Tuning a minibinder against a Paenibacillus larvae glycosyltransferase 2-like protein

The surface covered by the binder was a largely hydrophobic loop and the neighbouring face of a more polar helix. It belonged to a glycosyltransferase 2-like domain-containing protein from Paenibacillus larvae, and the binder was a three-helix miniprotein of 69 residues. All structures and binding effects described here were computed, and none was measured.

The target sequence, possibly one domain of the protein: MKYVYGFFYRNSLDLLRLALNSIKPCWNHTVIIDNTPDLALRGESFPQGVQILEPPVPLTFTQSMNYLIRVGEEREADAVIFMHNDVELHPGTIEAYLSALENLVHSDKNWGVLLAHGFLLAAMRMEAVKKIGLWDTVWPDIFSDYDYCQRIHIAGYDIVDTYLPLTHHNGGSNTIKKDPSCFH

The starting binder: MILTDEQVRELVFRFVMGESPLSLDELMELLDDVLSERLEKYGFTDEEDKKEFKAEYKDVFGKAREANQ

Structure prediction before any mutation:
């Protein structure tokens, strides 16, 4: 199975490092979109195989998702995986999640999205993205996942949630709590 | 009604934050054409599918407003 694993970075580097440490098997498939205005990740080191992508301007959440999808297209991925950088997977979760994704990719099921606790960790089937289109940038941050998932549902694709164990640090929203100007 | 992306964001944001004089029904009436256009852009032309999509957005906007009360 070919896949891309994506993070969207604005701040909270310590949480990003916890997130990366919880997905060690995926490091060779991982891209981090550096959405800082000063490209702050240039001064940082990351595990071997992790790539830093530097858009010319900071992207919204939805623009970042569409950029990640484009990376998946360029790499001929079967699936594109997104995880919030304030999420840390429990031991065994990444292996179980990748196994579930592998099974769906090779199945005859009409799946479109594989979740773990909603859109905290989500894999999009590239075949479904091609059929229903990209995320709608009318929603730069909130509602964009609802919009995409509803289009998946109407098109007849299944949304599968694994509910695999993870930690969402500090109750979530860490990027906004640290820099409210990131939110639109 | 023809709305820009920015006008859509503004209308929804003000409604969700409790800063809009509009009812949920009034908001959905203003958004009706732009939501239909966006669904058609993505290839969804069935009127029942559009109705289902709009009903979901109505529910989501209503719940988001309640969460901010």
């Amino acid at each position: 199975m070919k896949y891309v694993y994506g993070f969207f970075y604005r701040n909270s580097l310590d949480l990003l490092r916890l997130a990366l440490n919880s997905i060690k098997p995926c490091w060779n498939h991982t891209v981090i979109i550096d959405n800082t205005p000063d490209l702050a990740l240039r001064g940082e080191s990351f595990p071997q195989g992790v790539q830093i992508l530097e858009p010319p301007v900071p992207l919204t959440f939805t623009q970042s998702m569409n950029y990640l999808i484009r990376v998946g297209e360029e790499r001929e991925a079967d699936a594109v995986i997104f995880m919030h950088n304030d999420v840390e997977l429990h031991p065994g979760t990444i292996e179980a999640y990748l196994s579930a994704l592998e099974n769906l990719v090779h199945s005859d099921k009409n799946w479109g999205v594989l979740l773990a606790h909603g859109f905290l960790l989500a894999a999009m089937r590239m075949e479904a993205v091609k059929k229903i289109g990209l995320w709608d940038t009318v929603w730069p941050d909130i509602f964009s996942d609802y919009d995409y998932c509803q289009r998946i549902h109407i098109a007849g694709y299944d949304i599968v949630d694994t509910y695999l164990p993870l930690t969402h640090h500090n109750g979530g929203s860490n990027t906004i709590k640290k820099d409210p100007s990131c939110f639109h | 009604m023809i709305l820009t992306d920015e006008q859509v964001r503004e209308l929804v944001f003000r409604f969700v934050m409790g800063e809009s004089p509009l009812s949920l029904d009034e908001l959905m009436e203003l958004l009706d054409d732009v939501l239909s256009e966006r669904l058609e852009k993505y290839g969804f032309t069935d009127e029942e599918d559009k109705k289902e999509f709009k009903a979901e957005y109505k529910d989501v906007f209503g719940k988001a407003r309640e969460a901010n009360q």

At the start, binder helix 1 lay along the target loop from Thr137 to Phe143. Helix 2 reached target Asp136 and Arg151, while helix 3 covered target Trp139, Phe143 and the helix from Tyr146 to Ile154. Each variant was made from the running best and compared with it.

The first variant, Arg38Lys, was predicted to bind more weakly. The binder's arginine had formed a salt bridge with target Asp136 and rested against Val138. Lysine keeps the charge, but the variant could not be placed reliably, so the cause was unclear.

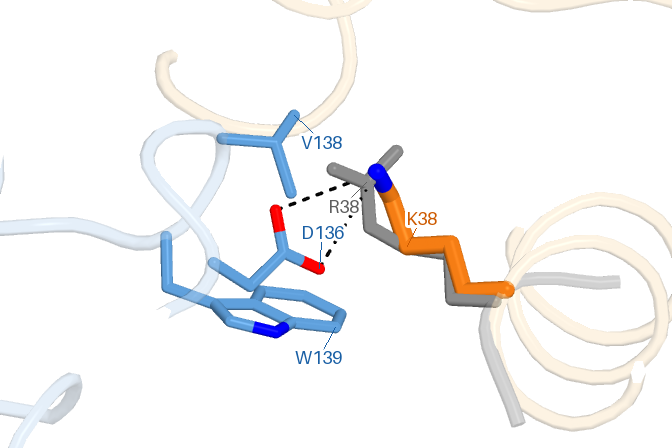
Arg38Lys near target Asp136, Val138 and Trp139, with the old side chain in gray, the new one in orange and target residues in blue. These views use one predicted model apiece and draw its polar contacts as dashes; the description keeps to bonds found in a majority of the models.

With Asp5Gly + Val8Ile + Arg9Glu, the modelled interaction got weaker. All three original residues had touched target Val138, and the arginine had donated hydrogen bonds to the loop backbone. Glutamate cannot do that, and glycine may have loosened the helix, but no dependable structure emerged and no single change could be blamed.

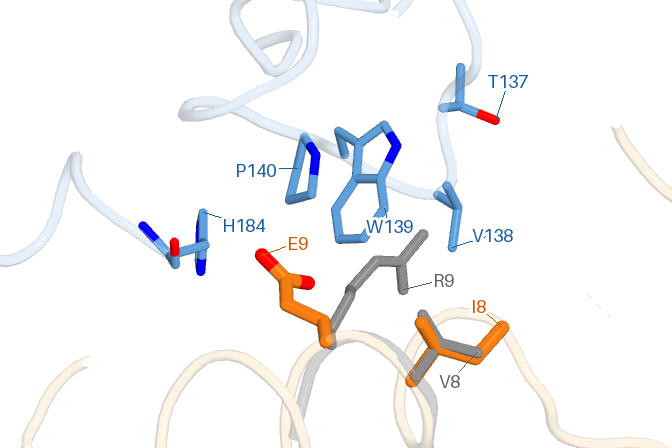
Arg9Glu and Val8Ile laid onto the earlier pose, with target Thr137, Val138, Trp139 and Pro140.

Val12Lys + Phe53Arg + Phe61Leu also weakened predicted binding. Binder Val12 and Phe61 had covered target Trp139 and Phe143, while binder Phe53 lay against target Gln150 and Ile154. Disturbing the cover on the aromatic pair was a plausible cost, although the new arrangement was uncertain.

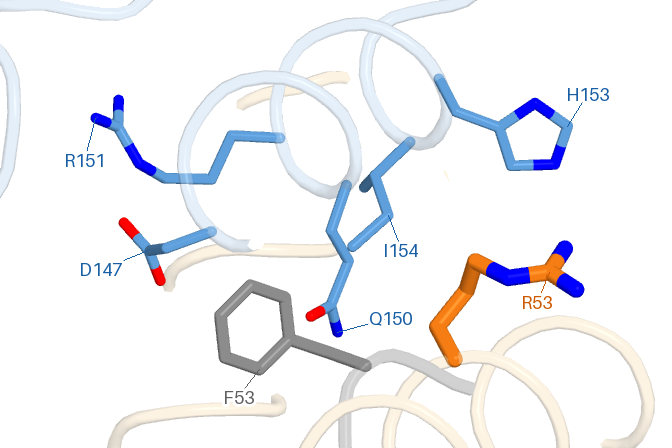
Phe53Arg beside target Gln150, Arg151 and Ile154.

The Lys58Arg variant was predicted to bind more weakly. The binder's lysine had made no lasting contact with the target and the variant had no trustworthy placement, so the contacts offered no explanation.

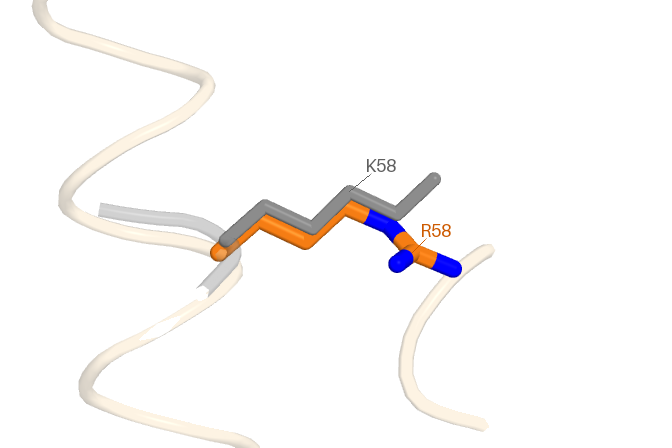
Lys58Arg, with no target residue near enough to draw.

Asp49Ser made the modelled interaction weaker. The binder's aspartate had leaned on target Ile154. Serine might have lost that contact or unsettled helix 3, but the complex was too uncertain to tell.

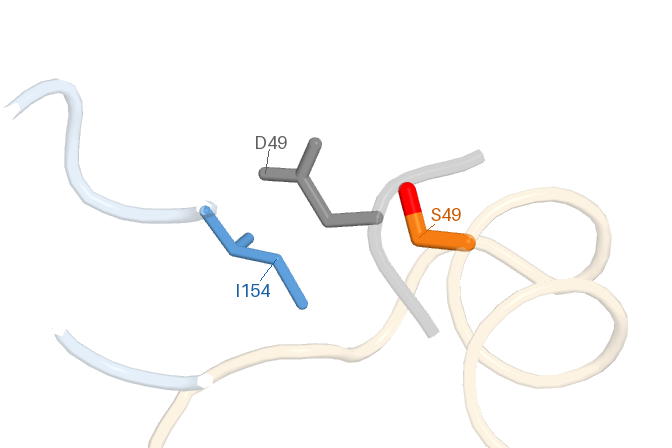
Asp49Ser next to target Ile154.

For Arg9Tyr + Tyr42Asp + Tyr57Arg, the prediction was weaker binding, and the starting design remained the running best. Binder Arg9 had held the target loop's backbone, binder Tyr42 had lain against target Arg151, and binder Tyr57 had hydrogen-bonded to target Trp139 and Asp147. With every helix altered and no clear binding mode, the effects could not be separated.

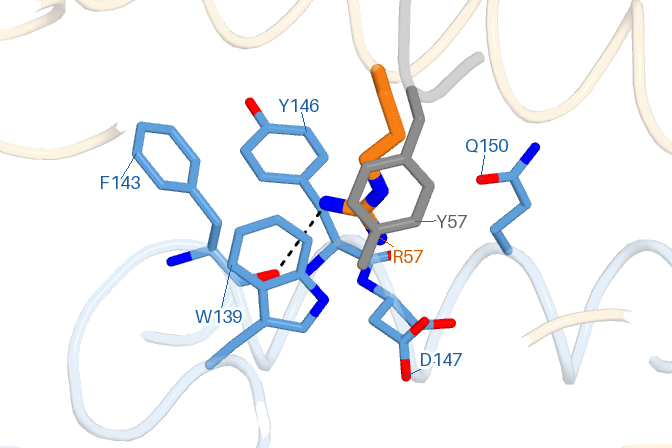
Tyr57Arg among target Trp139, Phe143, Tyr146, Asp147 and Gln150.

Phe13Leu + Leu27Phe + Arg38Lys was predicted to bind far more tightly and became the running best. Binder Phe13 had made no consistent contact, whereas leucine nestled against target Pro140, Ile142 and Phe183. The binder shifted, bringing its Val12 onto target Pro140 and its Val16 and Met17 onto target Ile142, while its Tyr42 and Phe44 gave up some contacts. Binder Lys38 kept the salt bridge to target Asp136 and now touched Trp139; binder position 27 stayed off the interface. The broader hydrophobic cover seemed the likeliest explanation, especially as Arg38Lys alone had been unfavorable, but no variant isolated Phe13Leu or Leu27Phe.

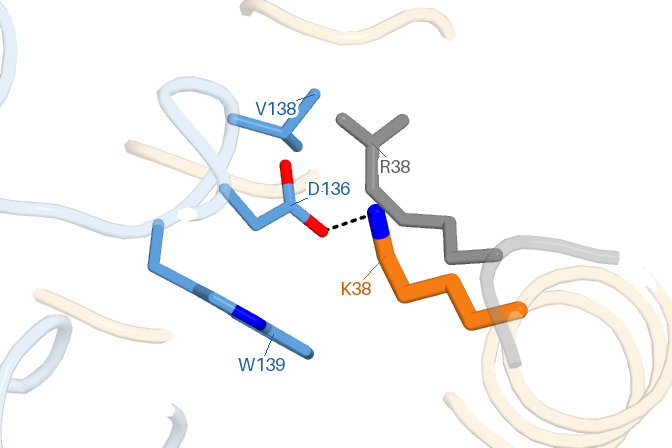
Arg38Lys with target Asp136, Val138 and Trp139.

On this new background, Val12Ala made the modelled interaction far weaker. The valine had sat among target Trp139, Pro140 and Phe143, and alanine reached only Pro140. Binder Arg9 also lost its hold on target Val138. Removing two methyl groups probably left a gap in the middle of the interface.

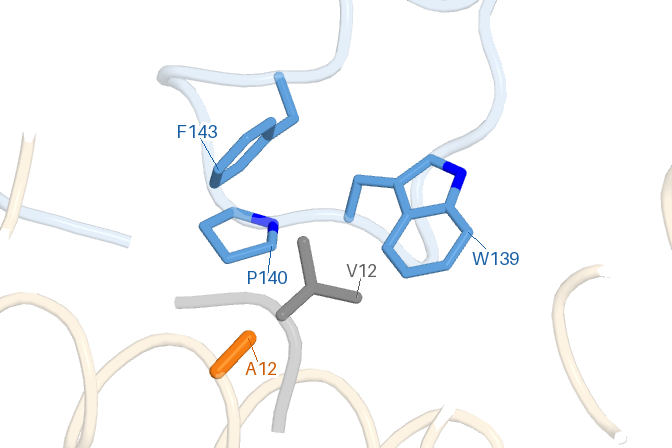
Val12Ala facing target Trp139, Pro140 and Phe143.

Phe53Lys was predicted to bind more tightly and was carried forward into the running best. Both side chains lay against target Ile154, so the contacts did not explain the gain. Perhaps lysine suited this edge because its carbon chain could touch the isoleucine while its charge stayed in water.

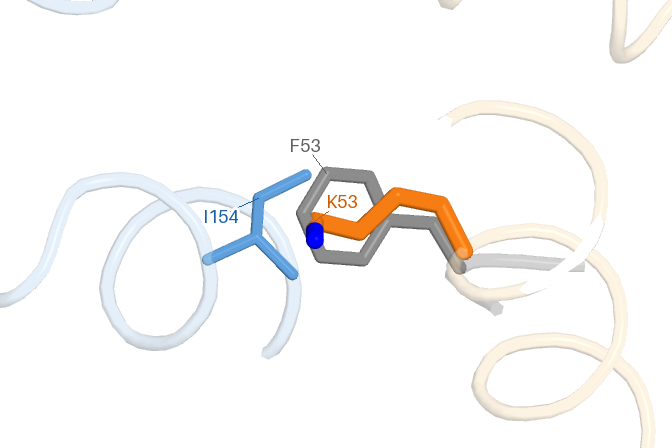
Phe53Lys alongside target Ile154.

Predicted binding was much weaker with Arg9Trp. The arginine had hydrogen-bonded to the backbone of target Thr137 and Val138 while lying across Val138 and Pro140. The variant found no convincing position, and a rigid, bulky indole presumably could not reproduce those bonds.

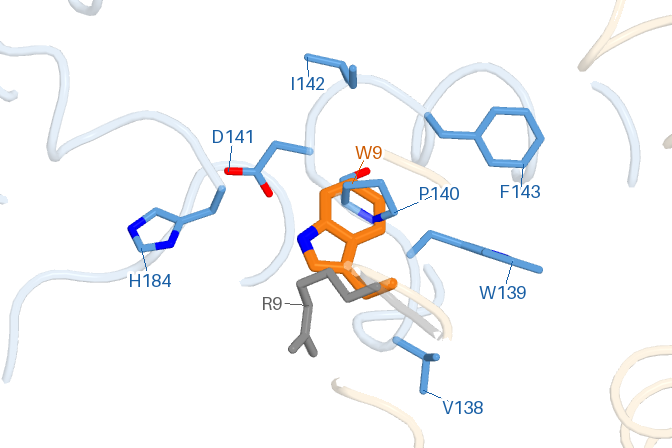
Arg9Trp laid onto the earlier pose, beside the target loop from Val138 to Phe143.

Tyr42Asn likewise left the modelled interaction far weaker. The binder's ring had rested on target Arg151, a common pairing of aromatic and cationic groups. Asparagine was probably too short and polar to replace it, though its placement was unresolved.

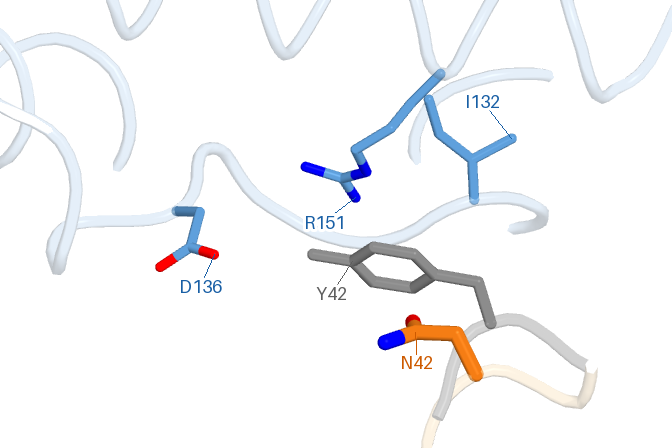
Tyr42Asn laid onto the earlier pose, with target Ile132, Asp136 and Arg151.

Leu13Met left predicted binding about the same and was not kept. Methionine retained the leucine's contacts with target Pro140 and Phe183 but lost Ile142, suggesting that this patch could accept more than one aliphatic shape.

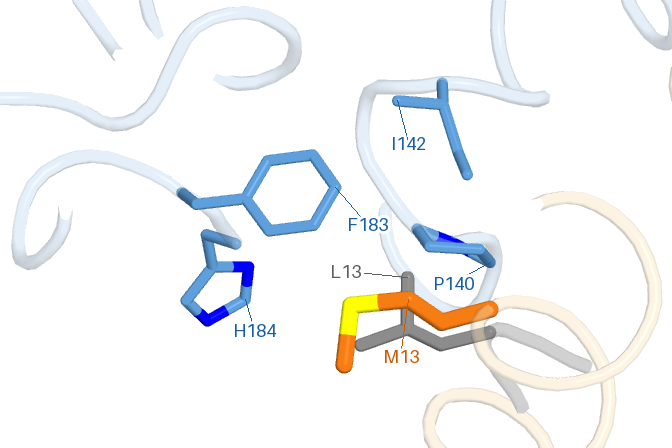
Leu13Met near target Pro140, Ile142 and Phe183.

With Leu35Val the modelled interaction was essentially unchanged, and the running best stood. Leucine had reached target Trp139 and the shorter valine did not. That contact seemed dispensable, perhaps because other binder residues also covered the ring.

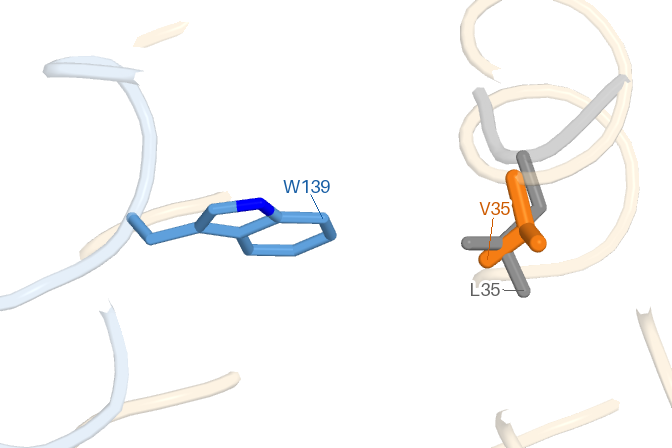
Leu35Val and target Trp139.

Leu31Met + Leu35Val + Glu56Ala was predicted to bind more weakly. The methionine gained a contact with target Trp139 as the valine lost one, and alanine only grazed target Gln150, to which the glutamate had hydrogen-bonded. Since Leu35Val alone had been neutral, the lost bond was a reasonable suspect, but the methionine could not be excluded.

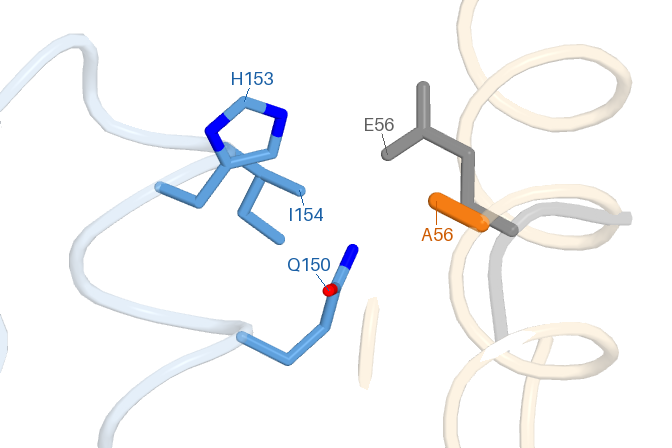
Glu56Ala opposite target Gln150, His153 and Ile154.

Tyr42Arg weakened the modelled interaction greatly. The binder adopted a different pose, with the new arginine hydrogen-bonding to the backbone of target Thr36, Pro37, Pro55 and Pro56. At the original site, a positive charge in place of the ring would probably have been repelled by target Arg151.

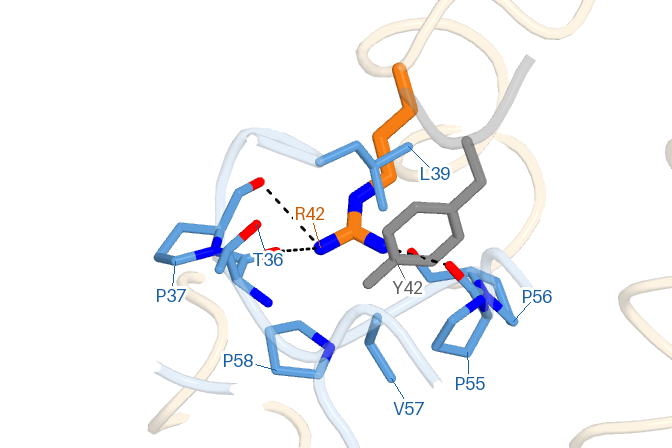
Tyr42Arg with the old binder laid onto the new pose, near target Thr36, Pro37, Pro55 and Pro56.

Arg9Gln made little difference to predicted binding and was not retained. Glutamine kept the hydrogen bonds to the backbone of target Thr137 and Val138, added one to that of Trp139, and still touched Pro140. Hydrogen-bond donation therefore appeared to matter more here than positive charge.

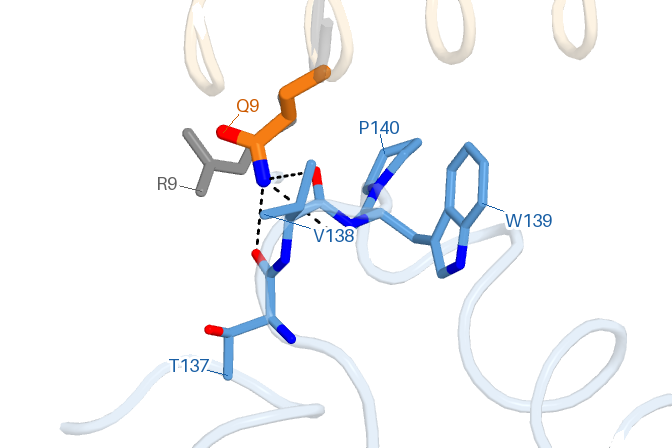
Arg9Gln along target Thr137, Val138, Trp139 and Pro140.

The best design overall carried Phe13Leu + Leu27Phe + Arg38Lys + Phe53Lys. It was predicted to bind far more tightly than the start, and its interface was modelled with confidence.

Its sequence: MILTDEQVRELVLRFVMGESPLSLDEFMELLDDVLSEKLEKYGFTDEEDKKEKKAEYKDVFGKAREANQ

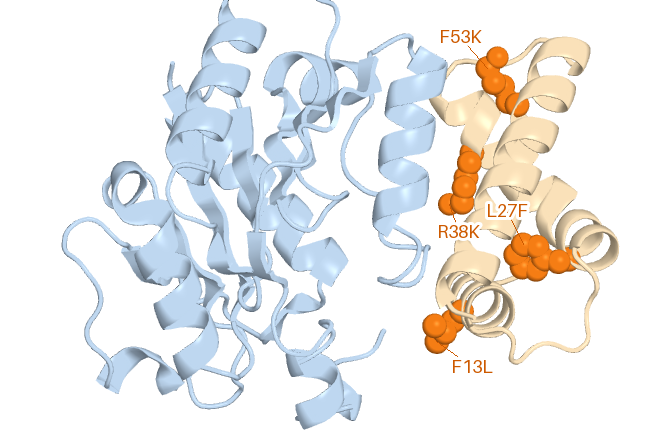
The final complex, with the target in pale blue, the binder in pale orange and the side chains changed from the start as orange spheres.

Taken together, the predictions favored close hydrophobic cover of the target loop: valine at binder position 12 among target Trp139, Pro140 and Phe143, and leucine or methionine at position 13 reaching target Phe183. Around this core they favored a flexible hydrogen-bond donor, arginine or glutamine, at binder position 9, tyrosine at 42 against target Arg151, and lysine over phenylalanine at 53. The best design also kept a positive residue at 38 for target Asp136, binder Glu56 and Tyr57 for target Gln150 and Asp147, and binder Phe61 on the aromatic pair, although the last three were changed only in combinations. Binder position 35 tolerated a smaller side chain. The predictions argued most strongly against shrinking position 12, putting a bulky ring at 9, or replacing the ring at 42 with a short polar or positively charged side chain.